# Side-chain replacements in a minibinder against a fungal NIPSNAP domain-containing protein

A loop phenylalanine, approached by two helices of the starting binder, marks this site on a NIPSNAP domain-containing protein from Sordariomycetes. Predicted structures underlie every contact and binding outcome described here, and nothing has been measured.

Target sequence: MKISFAFLFALPATLARQQPPTELRSYTLATVNATNQYVQIWKKHIESLKQFNITTRAVWTPEGNDKQVMALVQYAIGDDPADVGAAYMASEAFTNDMVGFNFSNFESVVSTVLDPTSFSPVL

Starting binder, 65 residues: SNDLLFKLMLGLMQAAYKKEKDPEKKKKIQELIDEVEQMIKDKKFEKDKKRLYEIHEELQEILSQ

In silico complex, binder last:
């Protein structure tokens, strides 16, 4: 005689996350040439980030600043942005993207991890 | 704040550590990794930025040997 007691915890839809967390990354480069090179590298990052379940939502160059690149990325629900981001940056995929790019080209790299408000449109 | 700059450098060093086969070079790379990890904990990013670029140069020196 077998007694099976399946204990299903179905989370109500109202408790589910509306959107996974995002991260705004702002890169200031030492030169215009380095900025242009880093824009091209971001074409590679879009693909390599996917291997870590990180989706690129946008890559921008701001008006009035020719030494800045900005990117908006989105993590998978349940992933810790700090842990997954660190794993990505230590990866061969990331290192391959960076071949030929001098680290001293970075003047600053600023990150803000963002949780969407309840009224934020879905990205 | 420049904390992602330091985390980016840390990632590059960790990738270099994993790829390096010479135990003495791995030890030297690990010492630099430890220093950057401490900088990230201390959060003195503007003050430590010059040292971060020096660490990058030391890493390149180790890898070129």

That phenylalanine, target Phe103, lies between a largely helical stretch bearing Met89, Ala90 and Phe94 and a strand running from Glu107 to Ser111. All replacements are in the binder. Each trial modifies the reference, the best design so far, which is initially the starting binder.

## Trial 1. p.Leu5Trp and p.His56Ser

Leu5, in binder helix 1, rests against target Phe103, Phe106 and Val109, while His56, in helix 3, meets Phe103. The mutant is expected to bind far less avidly than the reference. Trp5 trades Phe106 for target Glu107 and Ser108, and binder Lys49 loses its bonds to Glu107. Ser56 still touches Phe103. The indole may be too bulky here, although the two effects are not separated.

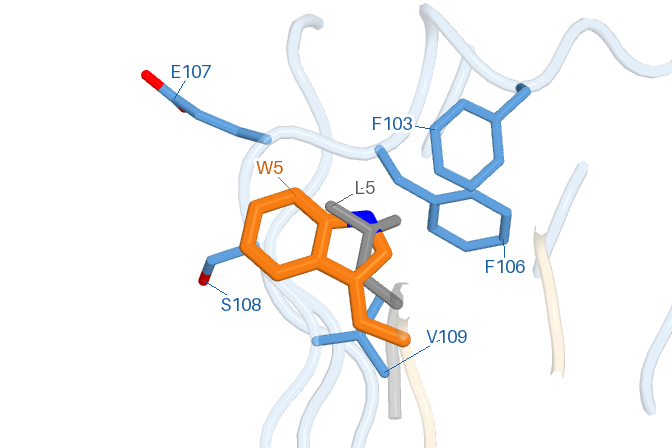
The p.Leu5Trp replacement, with the old side chain gray, the new one orange, and target residues including Phe103, Phe106 and Val109 blue. Here and below, any dashes link polar atoms that lie close in one sampled model; the discussion ignores those that don't recur across predictions.

## Trial 2. p.Lys7Ile and p.Lys18Val

These helix 1 lysines only graze target Met89 and Ala90, respectively. The change severely hurts predicted binding. The variant cannot be placed reliably on the target, a result that such marginal contacts do not explain.

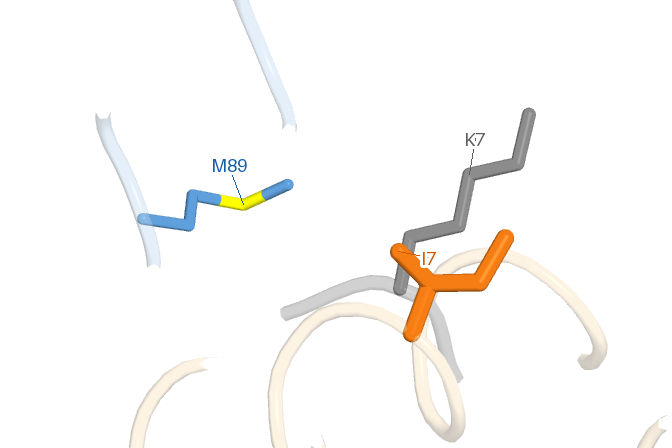
The p.Lys7Ile replacement beside target Met89.

## Trial 3. p.Ser1Gln and p.Leu8Val

Binder Ser1 brushes target Val109 and Val110, while Leu8 sits among Met89, Phe94, Phe103 and Phe106. The variant's computed affinity is roughly maintained, and the reference stands. Gln1 stays peripheral, and the shorter Val8 gives up only Phe106, apparently keeping enough hydrophobic contact.

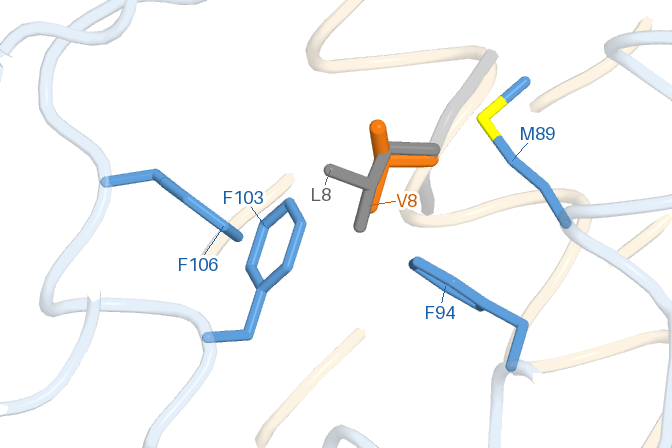
The p.Leu8Val replacement among target Met89, Phe94, Phe103 and Phe106.

## Trial 4. p.Met9Val

Met9, in helix 1, lies against target Phe103. According to the prediction, the variant binds much as the reference does, and it is not retained. Val9 keeps that contact. Binder Leu12 gains target Thr95 and Phe103 while Leu5 and Leu8 lose some aromatic packing, so the shifts may cancel.

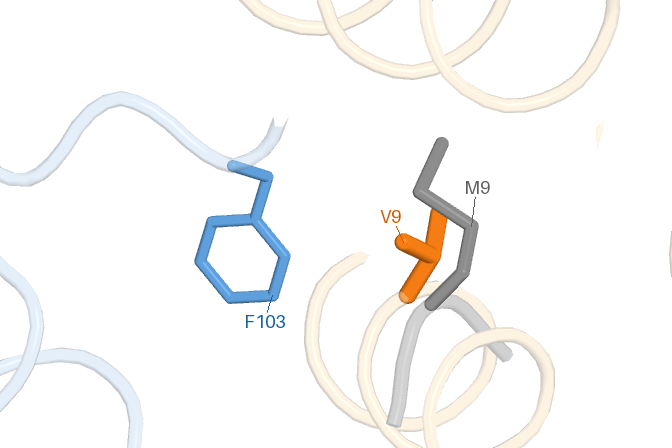
The p.Met9Val replacement beside target Phe103.

## Trial 5. p.Leu4Tyr and p.Tyr53Arg

Binder Leu4 contacts target Arg25, Met89, Val109 and Ser111. Tyr53, in helix 3, covers Phe103 and Ser104 and hydrogen-bonds to the Phe106 backbone. Modelled affinity is similar to that of the reference, which stays. Tyr4 adds a hydrogen bond to Arg25, whereas Arg53 keeps the backbone bond without the ring's packing. Gain and loss possibly offset each other.

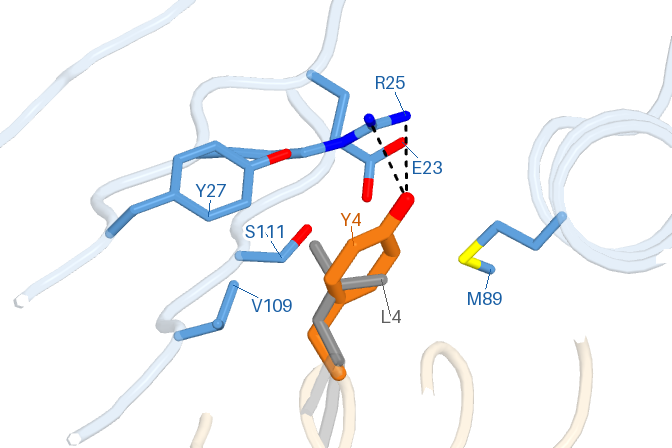
The p.Leu4Tyr replacement near target Arg25, Met89, Val109 and Ser111.

## Trial 6. p.Leu4Gln and p.Leu5Phe

Both binder leucines touch target Val109, with Leu4 also reaching Met89 and Leu5 reaching Phe103 and Phe106. The mutant is expected to bind far less avidly than the reference. No dependable binding geometry emerges. A polar amide beside a larger ring may disrupt this hydrophobic patch.

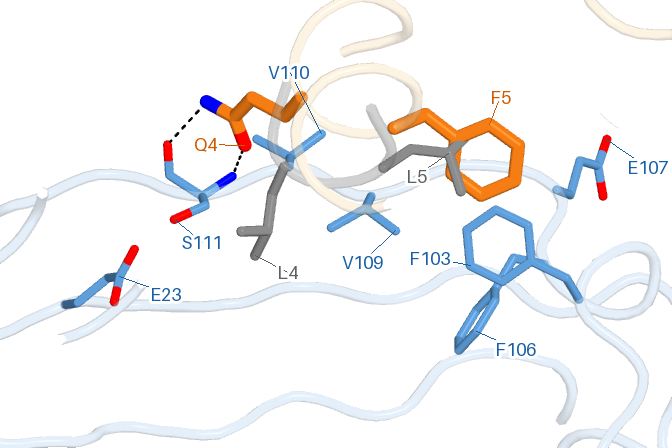
The p.Leu4Gln and p.Leu5Phe replacements with target Phe103, Phe106, Val109 and Ser111.

## Trial 7. p.Leu5Val

Binder Leu5, which spans target Phe103, Phe106 and Val109, is now replaced alone. The change greatly hurts predicted binding. Val5 holds only Val109, and the salt bridge from binder Lys49 to target Glu107 disappears. Shorter and less favorable in a helix, valine probably fills this space less well.

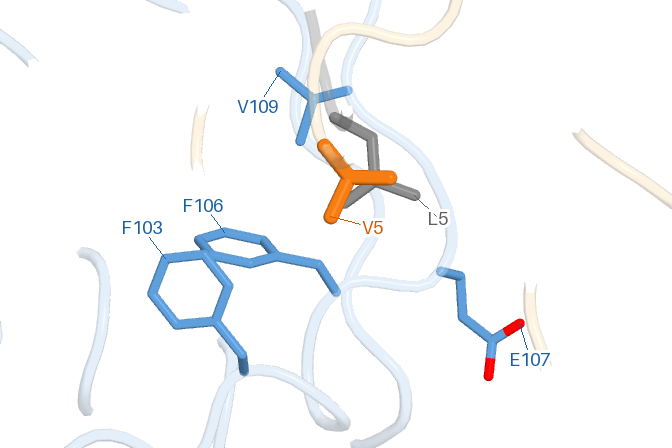
The p.Leu5Val replacement facing target Phe103, Phe106 and Val109.

## Trial 8. p.Leu52Glu and p.His56Glu

Both helix 3 residues lean on target Phe103. The variant's computed affinity decreases sharply. Its position on the target is uncertain, plausibly because two carboxylates are costly to bury against a nonpolar ring.

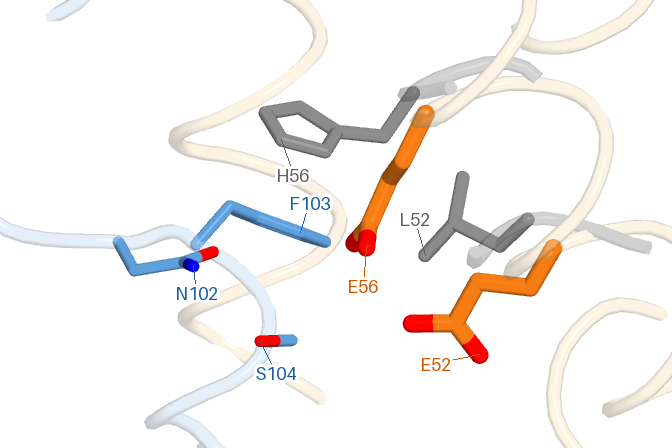
The p.Leu52Glu and p.His56Glu replacements, laid onto the reference pose, near target Asn102, Phe103 and Ser104.

## Trial 9. p.Asp3Glu

Asp3, at the start of helix 1, has no consistent target partner. According to the prediction, the variant binds better than the reference, and it takes over that role. Glu3 only skims target Val109, so contacts hardly explain the gain. Glutamate's greater helix propensity may contribute.

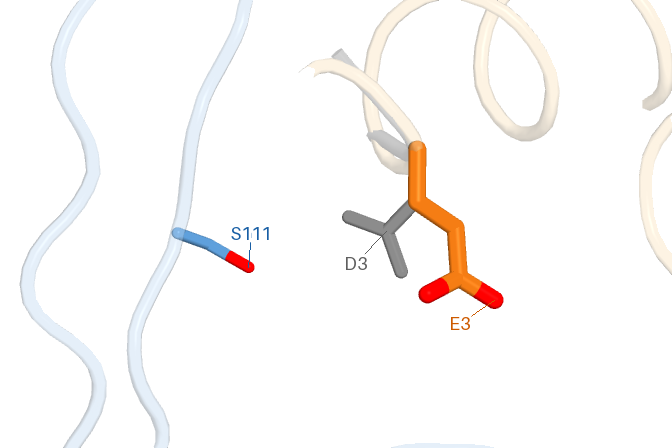
The p.Asp3Glu replacement with target Ser111.

## Trial 10. p.Leu8Met and p.Ala15Met

Binder Leu8 faces target Met89, Phe94, Phe103 and Phe106, and Ala15 rests on Ala90. Modelled affinity is higher than that of the reference, and both replacements are carried forward. Met8 additionally reaches target Tyr27 and Val109, while Met15 extends over Ser91, Glu92 and Thr95. Binder Lys7 and Leu12 also gain packing. Long, flexible side chains likely fill the interface more fully, though this trial cannot apportion the credit.

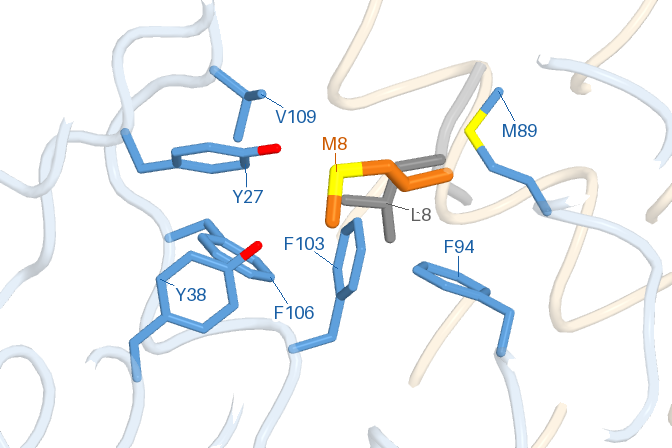
The p.Leu8Met replacement among target Tyr27, Met89, Phe94, Phe103, Phe106 and Val109.

## Trial 11. p.Asn2Gln and p.Leu5Val

Asn2, in the binder's opening loop, touches target Ser108 and hydrogen-bonds to the Val109 backbone. Leu5 meets Phe103, Phe106 and Val109. The mutant is expected to bind less avidly than the reference. Both new residues keep these partners, and Gln2 adds a hydrogen bond to Ser108. However, binder Met8 loses Tyr27 and Val109, and Lys49 loses its salt bridge, suggesting a poorer overall fit.

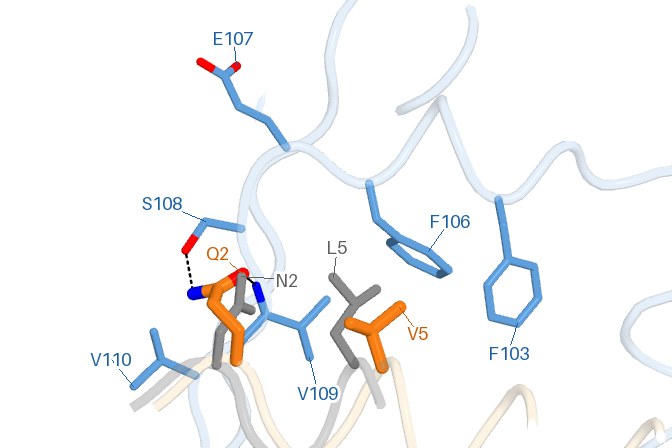
The p.Asn2Gln and p.Leu5Val replacements with target Phe103, Phe106, Ser108 and Val109.

## Trial 12. p.Gln14Val and p.Lys49His

Binder Gln14 contacts target Ala90, and Lys49 engages Glu107 through a salt bridge and a backbone hydrogen bond. The change hurts predicted binding. Val14 still meets Ala90, and His49 keeps only the hydrogen bond. Since histidine is mostly uncharged, the missing ion pair is a likely cause, though Val14 may contribute.

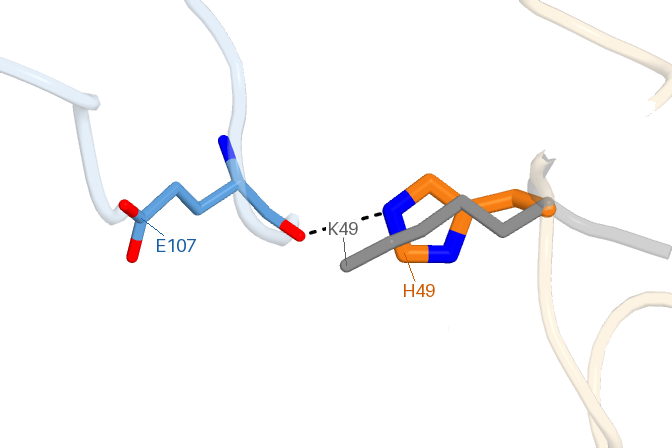
The p.Lys49His replacement beside target Glu107.

## Trial 13. p.Asn2Val and p.Leu5Phe

Binder Asn2 holds the target strand at Ser108 and Val109, near where Leu5 meets Phe103 and Phe106. The variant's computed affinity decreases steeply. Val2 cannot form the side-chain hydrogen bond, and although Phe5 keeps leucine's partners, the Lys49 salt bridge is lost. A new backbone bond between binder Ser1 and target Ser111 apparently fails to compensate.

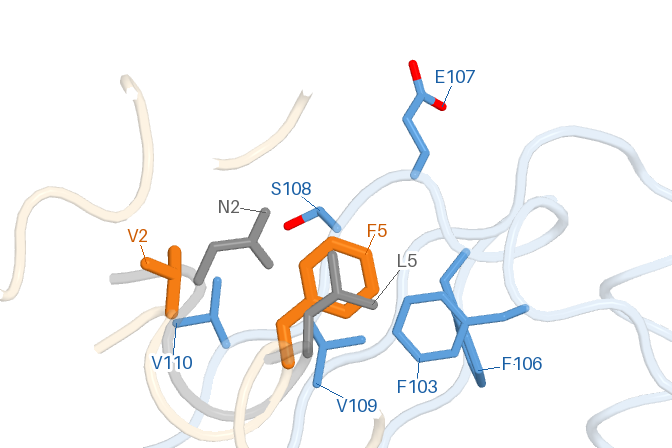
The p.Asn2Val and p.Leu5Phe replacements near target Phe103, Phe106, Ser108 and Val109.

## Trial 14. p.Met9Tyr and p.Gly11Val

Binder Met9 adjoins target Phe103, while Gly11 makes faint contact with Met89 and Ala90. Modelled affinity is far lower than that of the reference. No trustworthy complex is obtained, so crowding by either enlarged residue remains a conjecture.

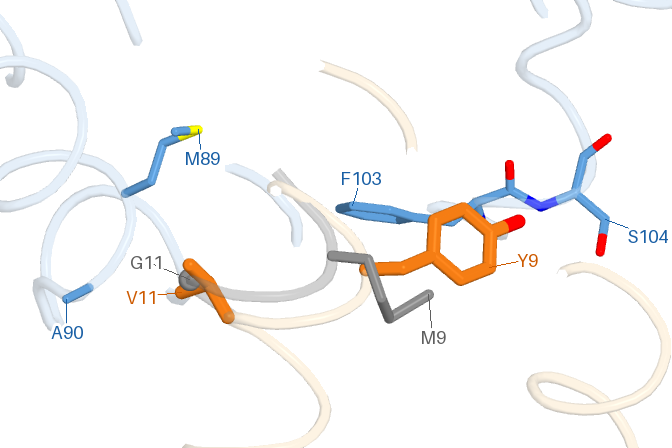
The p.Met9Tyr and p.Gly11Val replacements with target Met89, Ala90 and Phe103.

## Trial 15. p.Met9Val and p.Met15Ala

Binder Met9 touches target Phe103, and Met15 lies across Ala90, Ser91, Glu92 and Thr95. The mutant is expected to bind more avidly than the reference and replaces it. Val9 retains Phe103, whereas Ala15 surrenders most of methionine's packing, so the contacts offer no clear explanation. Because p.Met9Val alone is neutral in trial 4, the gain may depend on Ala15 or on the changed background.

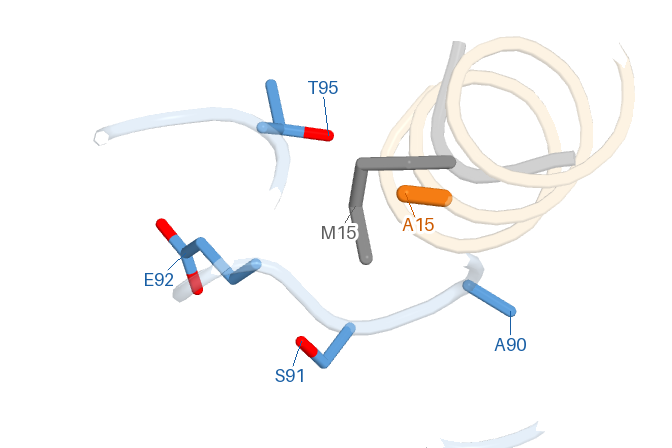
The p.Met15Ala replacement opposite target Ala90, Ser91, Glu92 and Thr95.

## Trial 16. p.Glu3Asp and p.Ala15Asn

Binder Glu3 grazes target Val109, and Ala15 lightly meets Ala90, Ser91 and Thr95. The change is about neutral for predicted binding and is not kept. Asn15 hydrogen-bonds to target Glu92 and Thr95, but Asp3 has no steady partner and binder Asn2 releases the strand. Gains at one end of helix 1 may balance losses at the other.

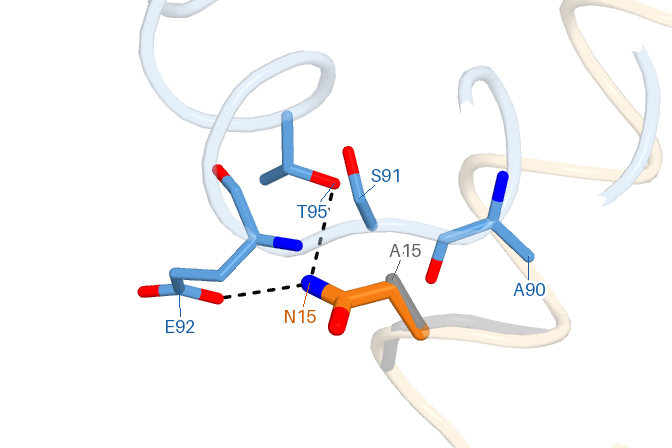
The p.Ala15Asn replacement near target Ala90, Ser91, Glu92 and Thr95.

## Trial 17. p.Ser1Trp and p.Asn2Ser

Binder Ser1 skirts target Val109 and Val110, while Asn2 contacts Ser108 and bonds to the Val109 backbone. The variant's computed affinity decreases. Trp1 finds no new packing, and Ser2 loses the hydrogen bond, perhaps because it is too short. The Lys49 salt bridge also disappears.

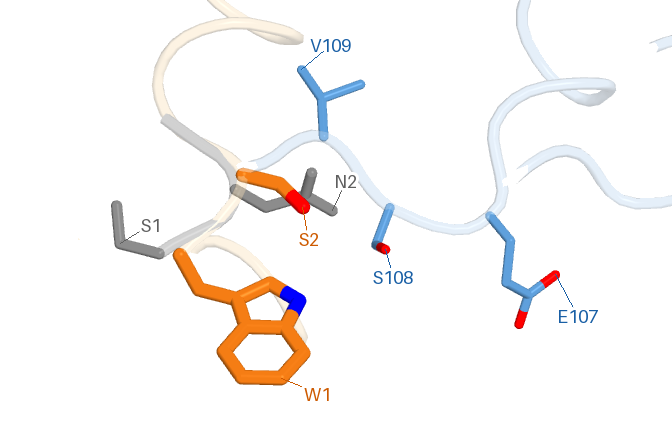
The p.Ser1Trp and p.Asn2Ser replacements along target Glu107, Ser108 and Val109.

## Trial 18. p.Gly11Tyr and p.Leu12Ser

Binder Gly11 just reaches target Met89 and Ala90, and Leu12 nestles against Phe94, Thr95 and Phe103. According to the prediction, the variant binds far worse than the reference. Tyr11 lies on target Ala86, Met89 and Ala90, but Ser12 makes no lasting contact and binder Met8 loses Met89 and Phe94. The ring may wedge the helix away while serine leaves a hydrophobic surface uncovered.

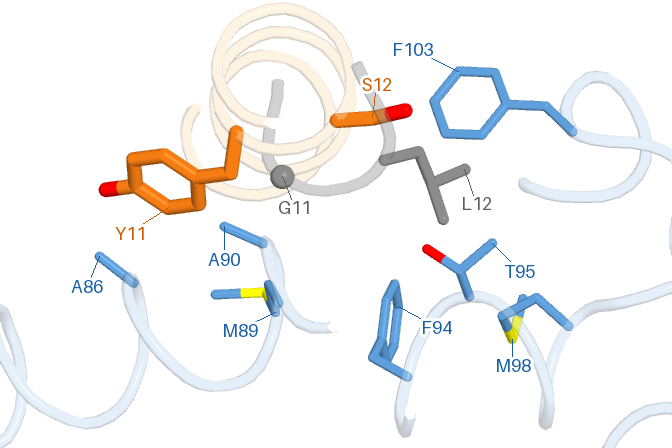
The p.Gly11Tyr and p.Leu12Ser replacements with target Ala86, Met89, Ala90, Phe94 and Phe103.

## Trial 19. p.Gln14Asn and p.Ala15Gly

Both binder residues lie at the fringe of the interface, near target Ala90. Modelled affinity is similar to that of the reference, which is retained. Asn14 and Gly15 still brush Ala90, suggesting that little depends on these side chains.

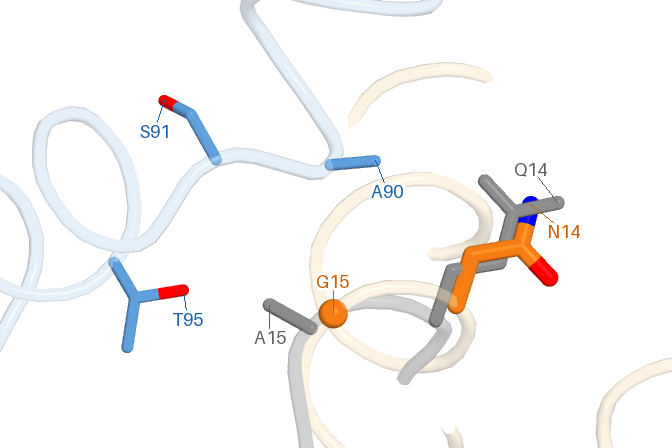
The p.Gln14Asn and p.Ala15Gly replacements beside target Ala90, Ser91 and Thr95.

## The resulting design and the target's preferences

The best design overall is that of trial 15. It carries p.Asp3Glu, p.Leu8Met and p.Met9Val, has a confidently modelled interface, and is predicted to bind far better than the starting binder.

Final sequence: SNELLFKMVLGLMQAAYKKEKDPEKKKKIQELIDEVEQMIKDKKFEKDKKRLYEIHEELQEILSQ

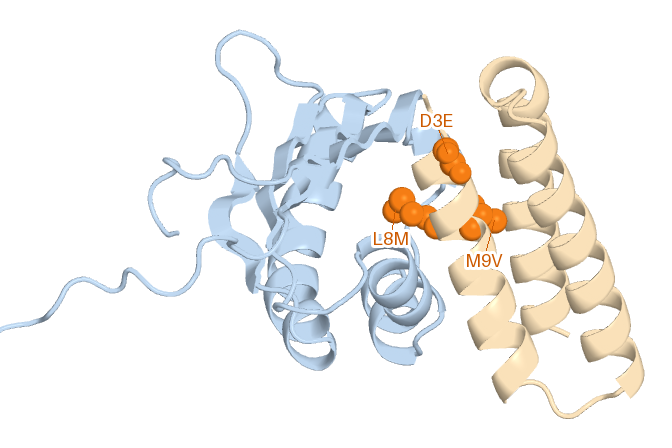
The final complex, with the target pale blue, the binder pale orange, and the side chains that differ from the start as orange spheres.

The predictions favor a hydrophobic helix 1 face, formed by binder Leu4, Leu5, Met8, Val9 and Leu12, against target Met89, Phe94, Phe103, Phe106 and Val109. Position 5 appears to need leucine: every variant replacing it fares worse, although only valine is tested alone. Position 8 accepts several nonpolar side chains, with methionine reaching the widest surface. On helix 3, the favored design sets the rings of Tyr53 and His56 against target Phe103.

Around this core, the predictions favor Asn2 bonded to the target strand, a positive Lys49 opposite target Glu107, and glutamate at position 3, while position 15 is permissive. On the evidence of paired replacements, they disfavor acidic residues at binder positions 52 and 56, small or flexible polar residues at 4 and 12, anything larger than glycine at 11, and branched hydrophobic residues in place of Lys7 and Lys18.